Scientist: How does a small helical protein grip a surface made mostly of loops and strands, where charged and polar side chains sit among glycines and a few greasy groups? The target is a NUMOD4 motif-containing HNH endonuclease from Enterococcus, possibly just one domain of it.

The target sequence is MEEIWKDIKGYEGIYKVSSLGRIKYLERTNSGGVYVPEGIKRPQDNGNGYKYVQLKKEGTRKNFYIHRLVAEFFLPNPEKLKEVNHKNENKSDNRVENLEWCTHSYNNTYGTKVERTKKHPNYIARTQRSKTKIICIYPDGRSKRFPSQIECARELGVPVAGINQVLKKRQKTHYGYRFEYDSERLRVTYDI

The starting minibinder, 92 residues long, is MSRAEILLSSDPMELTPEEQKEYMLLDKFFNTGENFLDDFLEFAVFGRRLAAKGGEVTEEEIKKLDRFARNYEKTKDEFFAAAKALKKFLKQ

Modelled complex:
């Protein structure tokens, strides 16, 4: 899906939100006379995995959850539902295709939430990453096999999340490297 | 690539509890630092414009400068608190 940018209501000319869950500053001179170049605003974490941004206008900062901004500007809500759910249960993945309007009850019982509350979800996700073999393709065309995404990230000195994004086809490269799953099944069924 | 860059680019749900604590401290440090720099520049640039202009400073300009000063003072305090917390964590 191509990235689409929309004005954030009340912040026209200052910020935009994208269909991929990014927030950008627009190029402008602010009220104090400071030149502000266009750029991507870094999201903050609320301590529970939800991403938010502080948007500044006329000296006042307000907090906005990114998943709600994306849903409000990109997802129709004719039933006026009050909550936004992450379909793949990754609170950092605020692409519009991963979001849906829902009720509080639906959101509280979605997917593995009850089971995850009783167990350590970080442990399960980390265990899966440590078991999945991958191939790293270096910028010069050489390749190297790694027993896991974590071991690859450690050796290359790059964030493991970026390796995962390339493997999931959400970006082409990460620091100039490309990655593929080292699995006969994955090689045969290459798509997205 | 620095350890800070690796942590901040990670999914916090995939970090150990100790790494997640460091992640949140780094996250707060960089975000409060950005706010502090932004508010300081707004105050300093506007203040220089007032000092360089001819004529009297208007009541509206004085009020605006006071608002920028209060914003800068608040974000300075937030950034220094975040820096102190990060420094304490890194020393243990």
């Amino acid at each position: 899906m191509e990235e689409i940018w929309k004005d954030i209501k009340g912040y026209e000319g200052i910020y935009k939100v994208s269909s991929l869950g990014r927030i950008k500053y627009l190029e402008r001179t602010n009220s104090g006379g400071v030149y502000v170049p266009e750029g991507i605003k870094r999201p903050q974490d609320n301590g529970n995995g939800y991403k938010y941004v502080q948007l500044k206008k006329e000296g006042t900062r307000k907090n906005f959850y990114i998943h709600r901004l994306v849903a409000e500007f990109f997802l129709p809500n004719p039933e006026k539902l009050k909550e936004v759910n992450h379909k793949n249960e990754n609170k950092s993945d605020n692409r519009v295709e991963n979001l849906e309007w829902c009720t509080h009850s639906y959101n509280n019982t979605y997917g593995t939430k009850v089971e995850r509350t009783k167990k350590h979800p970080n442990y399960i996700a980390r265990t899966q990453r440590s078991k999945t073999k991958i191939i790293c393709i270096y910028p010069d065309g050489r390749s190297k096999r790694f027993p896991s995404q974590i071991e690859c990230a450690r050796e290359l000195g790059v964030p493991v999340a970026g390796i995962n994004q390339v493997l999931k086809k959400r970006q082409k490269t990460h620091y100039g490297y490309r990655f593929e799953y080292d699995s006969e099944r994955l090689r045969v069924t290459y798509d997205i | 690539m620095s350890r800070a860059e690796i942590l901040l680019s990670s999914d916090p749900m995939e970090l150990t509890p100790e790494e997640q604590k460091e992640y949140m401290l780094l996250d707060k440090f960089f975000n409060t630092g950005e706010n502090f720099l932004d508010d300081f520049l707004e105050f300093a640039v506007f203040g220089r414009r007032l000092a360089a202009k001819g004529g009297e400073v208007t009541e509206e300009e004085i009020k605006k400068l006071d608002r920028f000063a209060r914003n800068y003072e608040k974000t300075k305090d937030e950034f220094f608190a975040a820096a102190k917390a990060l420094k304490k964590f890194l020393k243990q």

Colleague: Polar groups that give up water need suitable partners in return, while nonpolar ones need a close fit. All the structures and binding changes here are computed, not measured. Each mutant is made from the incumbent, the best design so far, and compared with it.

Scientist: Take p.Glu34Ala. In the binder's second helix, Glu34 hydrogen-bonds to target Tyr25. What does a methyl group do there?

Colleague: Predicted affinity decreases, so the starting design stays. The binder adopts a different pose, with Ala34 against target Ala125 and Gln128. Alanine cannot make the Tyr25 bond, which may have helped set the original orientation.

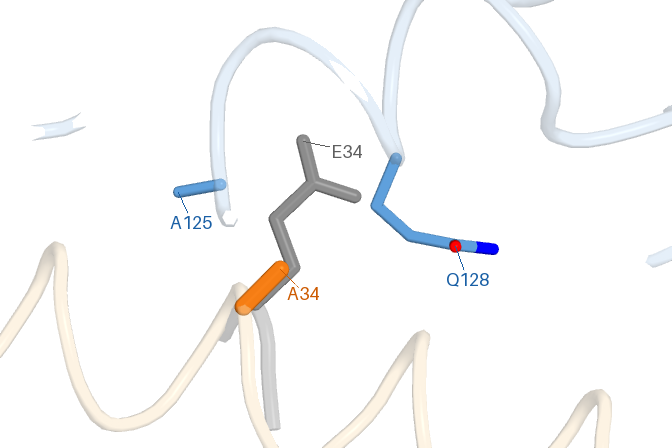
Close-up of p.Glu34Ala with target Ala125 and Gln128, showing the old side chain in gray, the new one in orange and target residues in blue. In every panel, a dashed line is a polar contact in that particular model; the description keeps to bonds found in a majority of the models.

Scientist: In the same helix, Tyr23 rests on target Asp45 and hydrogen-bonds to Lys51. What about p.Tyr23Ser?

Colleague: It is predicted to impair binding. Ser23 has no lasting contact, and binder Glu42 loses its bond to target Ser31. Serine retains a hydroxyl, but probably needs the ring's reach to deliver it.

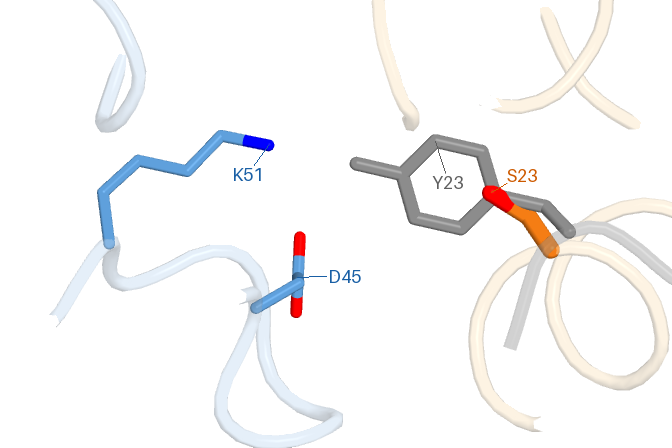
Close-up of p.Tyr23Ser with target Asp45 and Lys51.

Scientist: And p.Asn71Tyr? Asn71, in the third helix, hydrogen-bonds to the backbone of target Gly59.

Colleague: The mutant scores level with the incumbent and is not kept. Tyr71 lies against target Gly59 and Thr60. Binder Glu42 gains contacts with target Asn30 and Gly32, while binder Tyr23 and Arg49 lose hydrogen bonds. The gains and losses may cancel.

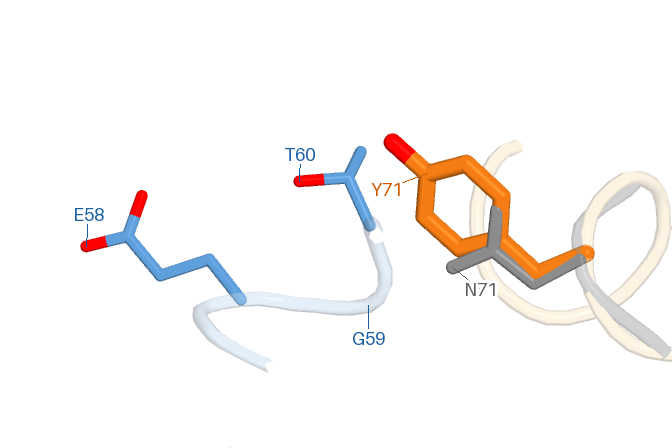
Close-up of p.Asn71Tyr with target Glu58, Gly59 and Thr60.

Scientist: Besides bonding to target Ser31, Glu42 in the second helix forms a salt bridge with Lys56. How does p.Glu42His fare?

Colleague: It is strongly disfavored by the calculation. No reliable pose emerges, so the histidine's contacts are unknown. A mostly neutral ring is presumably a poor substitute for a flexible carboxylate that serves both a hydroxyl and a lysine.

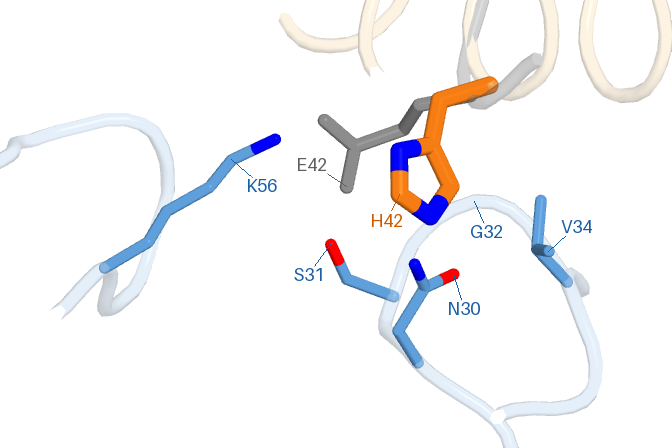
Close-up of p.Glu42His with target Asn30, Ser31, Gly32, Val34 and Lys56.

Scientist: What of p.Asp11Asn, in the loop after the first helix? Asp11 only grazes target Asn90 and Ser92.

Colleague: Predicted affinity increases, and this mutant becomes the incumbent. Asn11 just brushes Asn90, and binder Arg49 loses its hydrogen bond to the backbone of target Gly32, so the contacts don't explain the gain. Perhaps a neutral amide is cheaper to shield from water than a carboxylate.

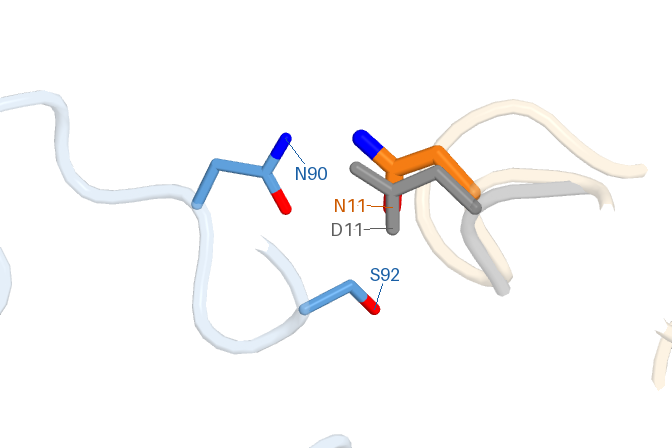
Close-up of p.Asp11Asn with target Asn90 and Ser92.

Scientist: In this incumbent, Arg3 of the first helix hydrogen-bonds to the backbone of target Leu186 and lies along Leu186, Val188 and Tyr190. What happens with p.Arg3Tyr?

Colleague: The modelled interaction gets weaker. The pose moves, and Tyr3 finds no steady partner. Arginine offers a flexible hydrocarbon stem tipped with hydrogen-bond donors, a combination that a rigid ring apparently cannot reproduce.

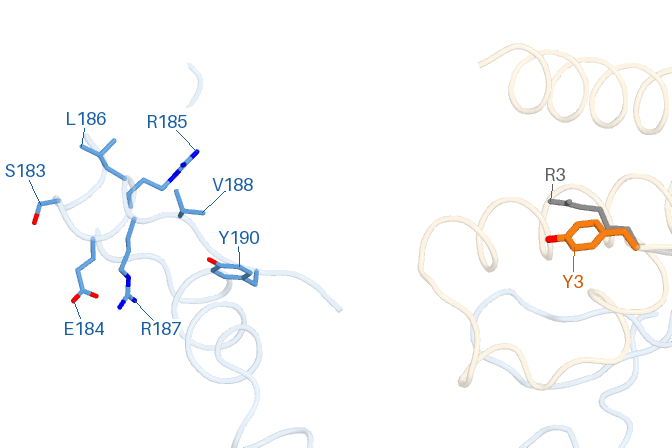
Close-up of p.Arg3Tyr with target residues Ser183 through Val188, and Tyr190.

Scientist: Lys21, in the second helix, makes no consistent contact with the target. Does reversing its charge with p.Lys21Glu matter?

Colleague: Predicted affinity is essentially unchanged, and Lys21 stays. Glu21 is just as unengaged, which suggests that the interface is fairly indifferent to charge here.

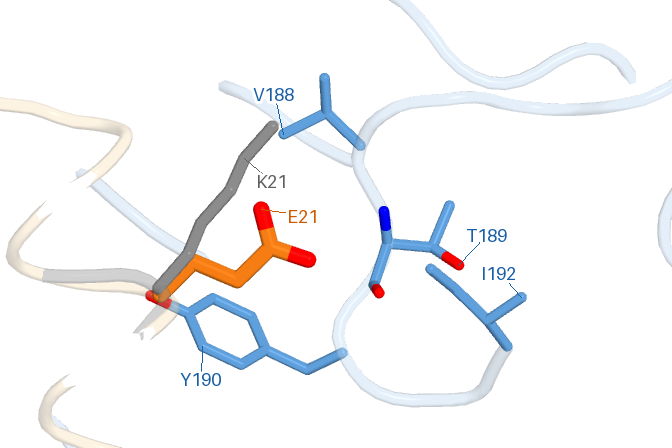
Close-up of p.Lys21Glu with target Val188, Thr189, Tyr190 and Ile192.

Scientist: Nearby, binder Met24 sits against target Asp45 and Gly47. How about p.Met24Leu?

Colleague: The calculation has no real preference, so methionine remains. Leu24 covers the same residues. A nonpolar side chain of similar size seems sufficient, with or without sulfur.

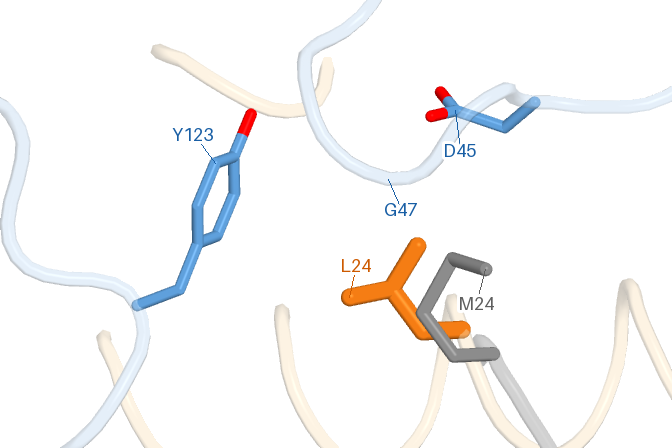
Close-up of p.Met24Leu with target Asp45, Gly47 and Tyr123.

Scientist: Near the end of the third helix, Leu90 leans on target Tyr190. What does p.Leu90Glu do?

Colleague: It scores far below the incumbent. Glu90 fails to hold the target, and binder Tyr23 loses a hydrogen bond it makes to target Asp45 in the incumbent. Leucine suits an aromatic neighbor, whereas a carboxylate likely prefers water. The charge could also disturb the binder's own helical packing.

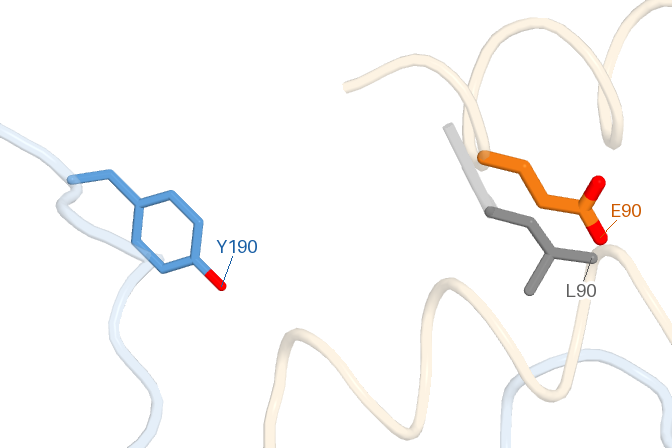
Close-up of p.Leu90Glu with target Tyr190.

Scientist: Consider p.Asp27Ser, in the second helix. In the incumbent, Asp27 touches target Gln44 and hydrogen-bonds to the backbone of Asp45.

Colleague: Predicted affinity decreases sharply. Ser27 hardly reaches Gln44, and binder Tyr23 and Asn71 lose hydrogen bonds. A new salt bridge from binder Glu34 to target Arg42 does not compensate. Serine may lack both the reach and the charge to secure this target loop.

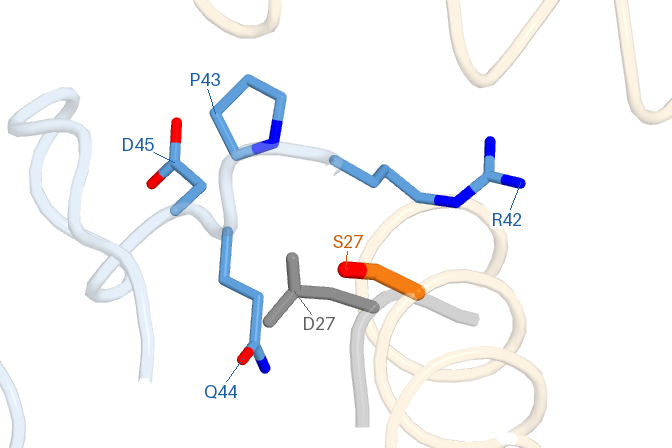
Close-up of p.Asp27Ser with target Arg42, Pro43, Gln44 and Asp45.

Scientist: Further along that helix, Asp39 forms salt bridges with target Lys56 and Arg61. What is the outcome of p.Asp39Ile?

Colleague: It is predicted to impair binding severely, and the binder can no longer be placed with confidence. Isoleucine cannot pair with either positive charge, and would probably hinder their access to water too.

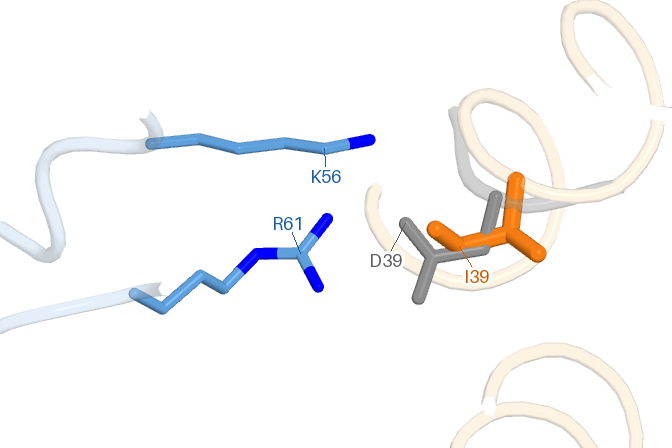
Close-up of p.Asp39Ile with target Lys56 and Arg61.

Scientist: Back at binder Met24, which lies over target Asp45 and Gly47, what about p.Met24Arg?

Colleague: That is disfavored by the calculation. Despite the nearby aspartate, Arg24 forms no stable contact, and the pose changes. Since leucine is tolerated, the position seems to call for a nonpolar cover more than a complementary charge.

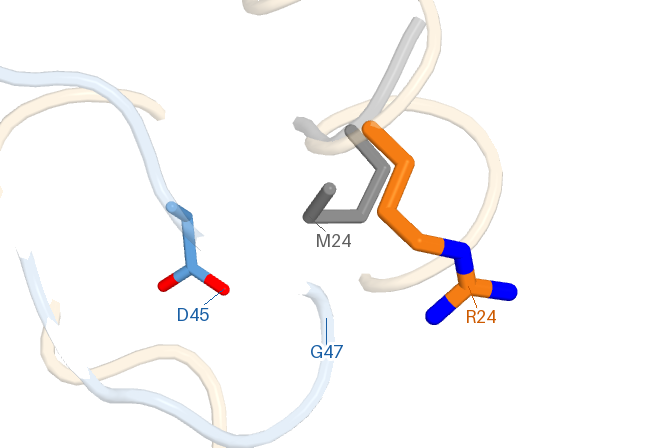
Close-up of p.Met24Arg with target Asp45 and Gly47.

Scientist: In the binder's loop, Pro12 makes only glancing contact with target Asp45 and Ser92. How does p.Pro12Val compare?

Colleague: The modelled interaction gets stronger, and the new incumbent carries p.Asp11Asn + p.Pro12Val. Val12 settles against Asp45. Binder Met13 now meets target Asn48 and Gly49, and binder Leu7 meets target Leu186, although Tyr23 gives up its hydrogen bond to Asp45. Removing proline's backbone constraint may let the loop and first helix fit more closely.

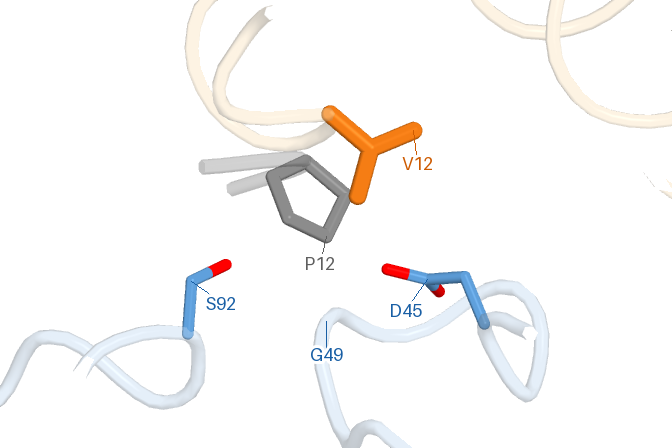
Close-up of p.Pro12Val with target Asp45, Gly49 and Ser92.

Scientist: Thr16, in that same loop, nestles against target Thr132 and Tyr181. What does p.Thr16Pro bring?

Colleague: A large decrease in predicted affinity. Pro16 loses those contacts, and binder Arg3 lets go of target Leu186 and Val188. Threonine just before a helix often caps it. Proline lacks that hydroxyl and restricts the backbone, so it may misalign the neighboring helices.

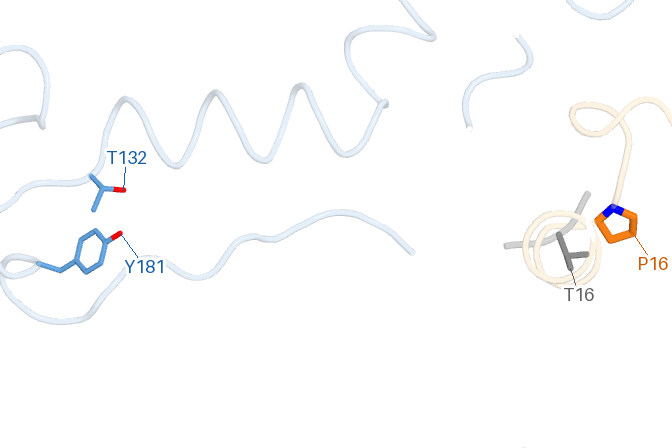
Close-up of p.Thr16Pro with target Thr132 and Tyr181.

Scientist: In the current incumbent, Asp27 has a salt bridge and a backbone hydrogen bond with target Arg42, along with its Gln44 and Asp45 contacts. What about p.Asp27Asn?

Colleague: The mutant scores well below the incumbent, a large drop. Asn27 hydrogen-bonds to the backbone of target Pro43 and Asp45, but loses Arg42, which binder Phe30 and Glu34 take up instead. Binder Val12 and Met13 also lose contacts. Asparagine has nearly the same shape as aspartate, so this result, together with serine's, points to the negative charge.

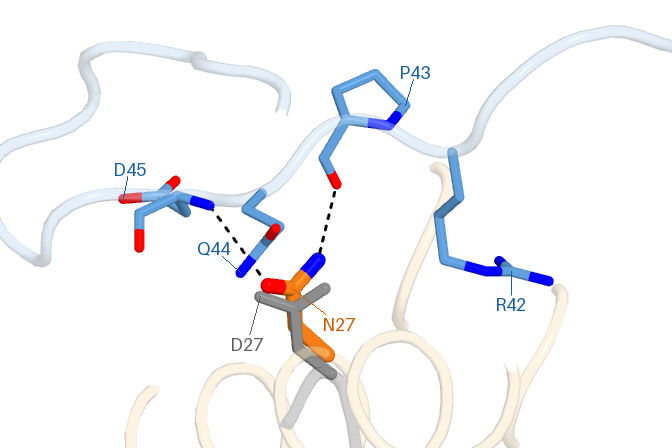
Close-up of p.Asp27Asn with target Arg42, Pro43, Gln44 and Asp45.

Scientist: Binder Arg3 now hydrogen-bonds to the backbone of both target Leu186 and Val188, while lying against them and Tyr190. What does p.Arg3Ser do?

Colleague: Predicted affinity decreases. Ser3 keeps no hold on the target, and binder Leu7, Thr16 and Glu19 lose contacts with target Leu186, Tyr181 and Ser183, respectively. Binder Ser10 does gain a backbone hydrogen bond to target Ser92. With both a large and a small replacement disfavored, arginine's reach and hydrogen-bond donors probably matter together.

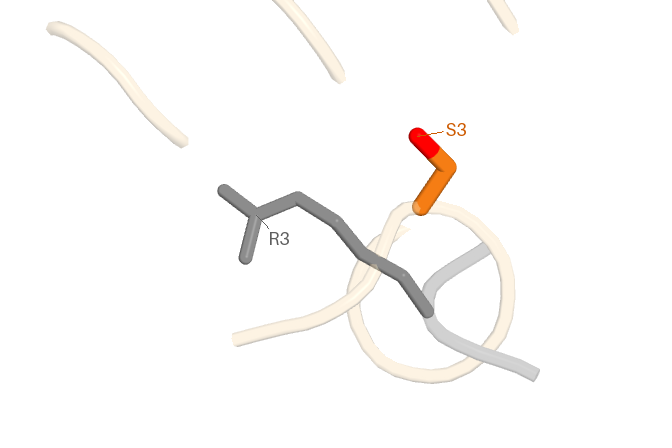
Close-up of p.Arg3Ser, with no target residue near enough to be drawn.

Scientist: What about p.Tyr23Ser on this incumbent? Tyr23 still contacts target Asp45 and hydrogen-bonds to Lys51.

Colleague: Here the modelled interaction gets much weaker. Ser23 again has no steady partner, but now the pose shifts and binder Arg3 releases target Leu186 and Val188. New contacts from binder Phe30 and Glu42 do not make up for it. The tyrosine may help position the binder so that its first helix can engage.

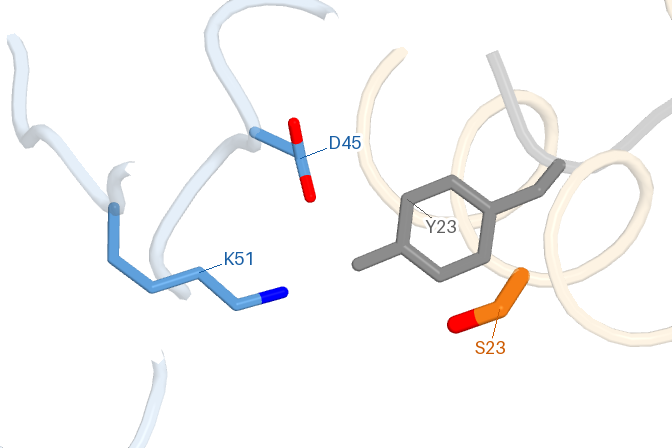
Close-up of p.Tyr23Ser with target Asp45 and Lys51.

Scientist: Its neighbor Glu22 hydrogen-bonds to target Tyr190. How does p.Glu22Lys turn out?

Colleague: The calculation strongly disfavors it. Lys22 has no lasting contact, the binder shifts, and its Arg3 again loses target Leu186 and Val188. Glutamate can accept a hydrogen bond from the tyrosine hydroxyl, which charged lysine cannot. Lysine might also repel Arg3, which contacts the same tyrosine.

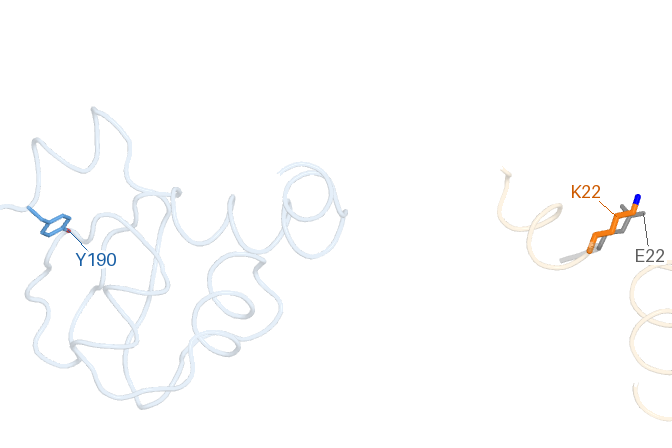
Close-up of p.Glu22Lys with target Tyr190.

Scientist: Which design comes out best overall?

Colleague: The one carrying p.Asp11Asn + p.Pro12Val. It scores far above the starting design, and its interface is predicted with confidence. In that model, binder Asn11 hydrogen-bonds to target Asn90.

Its sequence is MSRAEILLSSNVMELTPEEQKEYMLLDKFFNTGENFLDDFLEFAVFGRRLAAKGGEVTEEEIKKLDRFARNYEKTKDEFFAAAKALKKFLKQ

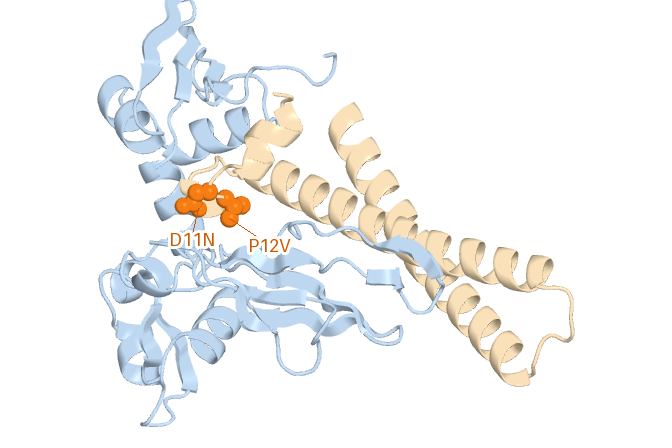
The whole final complex, with the target in pale blue, the binder in pale orange and the side chains that differ from the start as orange spheres.

Scientist: So what does this target want from a binder?

Colleague: The predictions favor a second helix that presents acids to the target's basic residues: Asp27 for Arg42, Asp39 for Lys56 and Arg61, and Glu42 for Lys56 and Ser31. Binder Asn35 and Asp38 join that network, though neither is tested. The same helix does best keeping Glu34, the long reach of Tyr23 toward target Asp45 and Lys51, and nonpolar methionine or leucine at position 24.

Around target Leu186, Val188 and Tyr190, the calculation favors binder Arg3 for backbone hydrogen bonds, Glu22 as an acceptor and Leu90 as a greasy partner. In the binder's loop, it prefers neutral Asn11, Val12 and Thr16. Binder positions 21 and 71 tolerate the replacements tried.

By these predictions, a design should avoid removing or reversing the engaged acidic charges, shortening Arg3 or Tyr23, putting charge at positions 24 or 90, and placing proline at 12 or 16.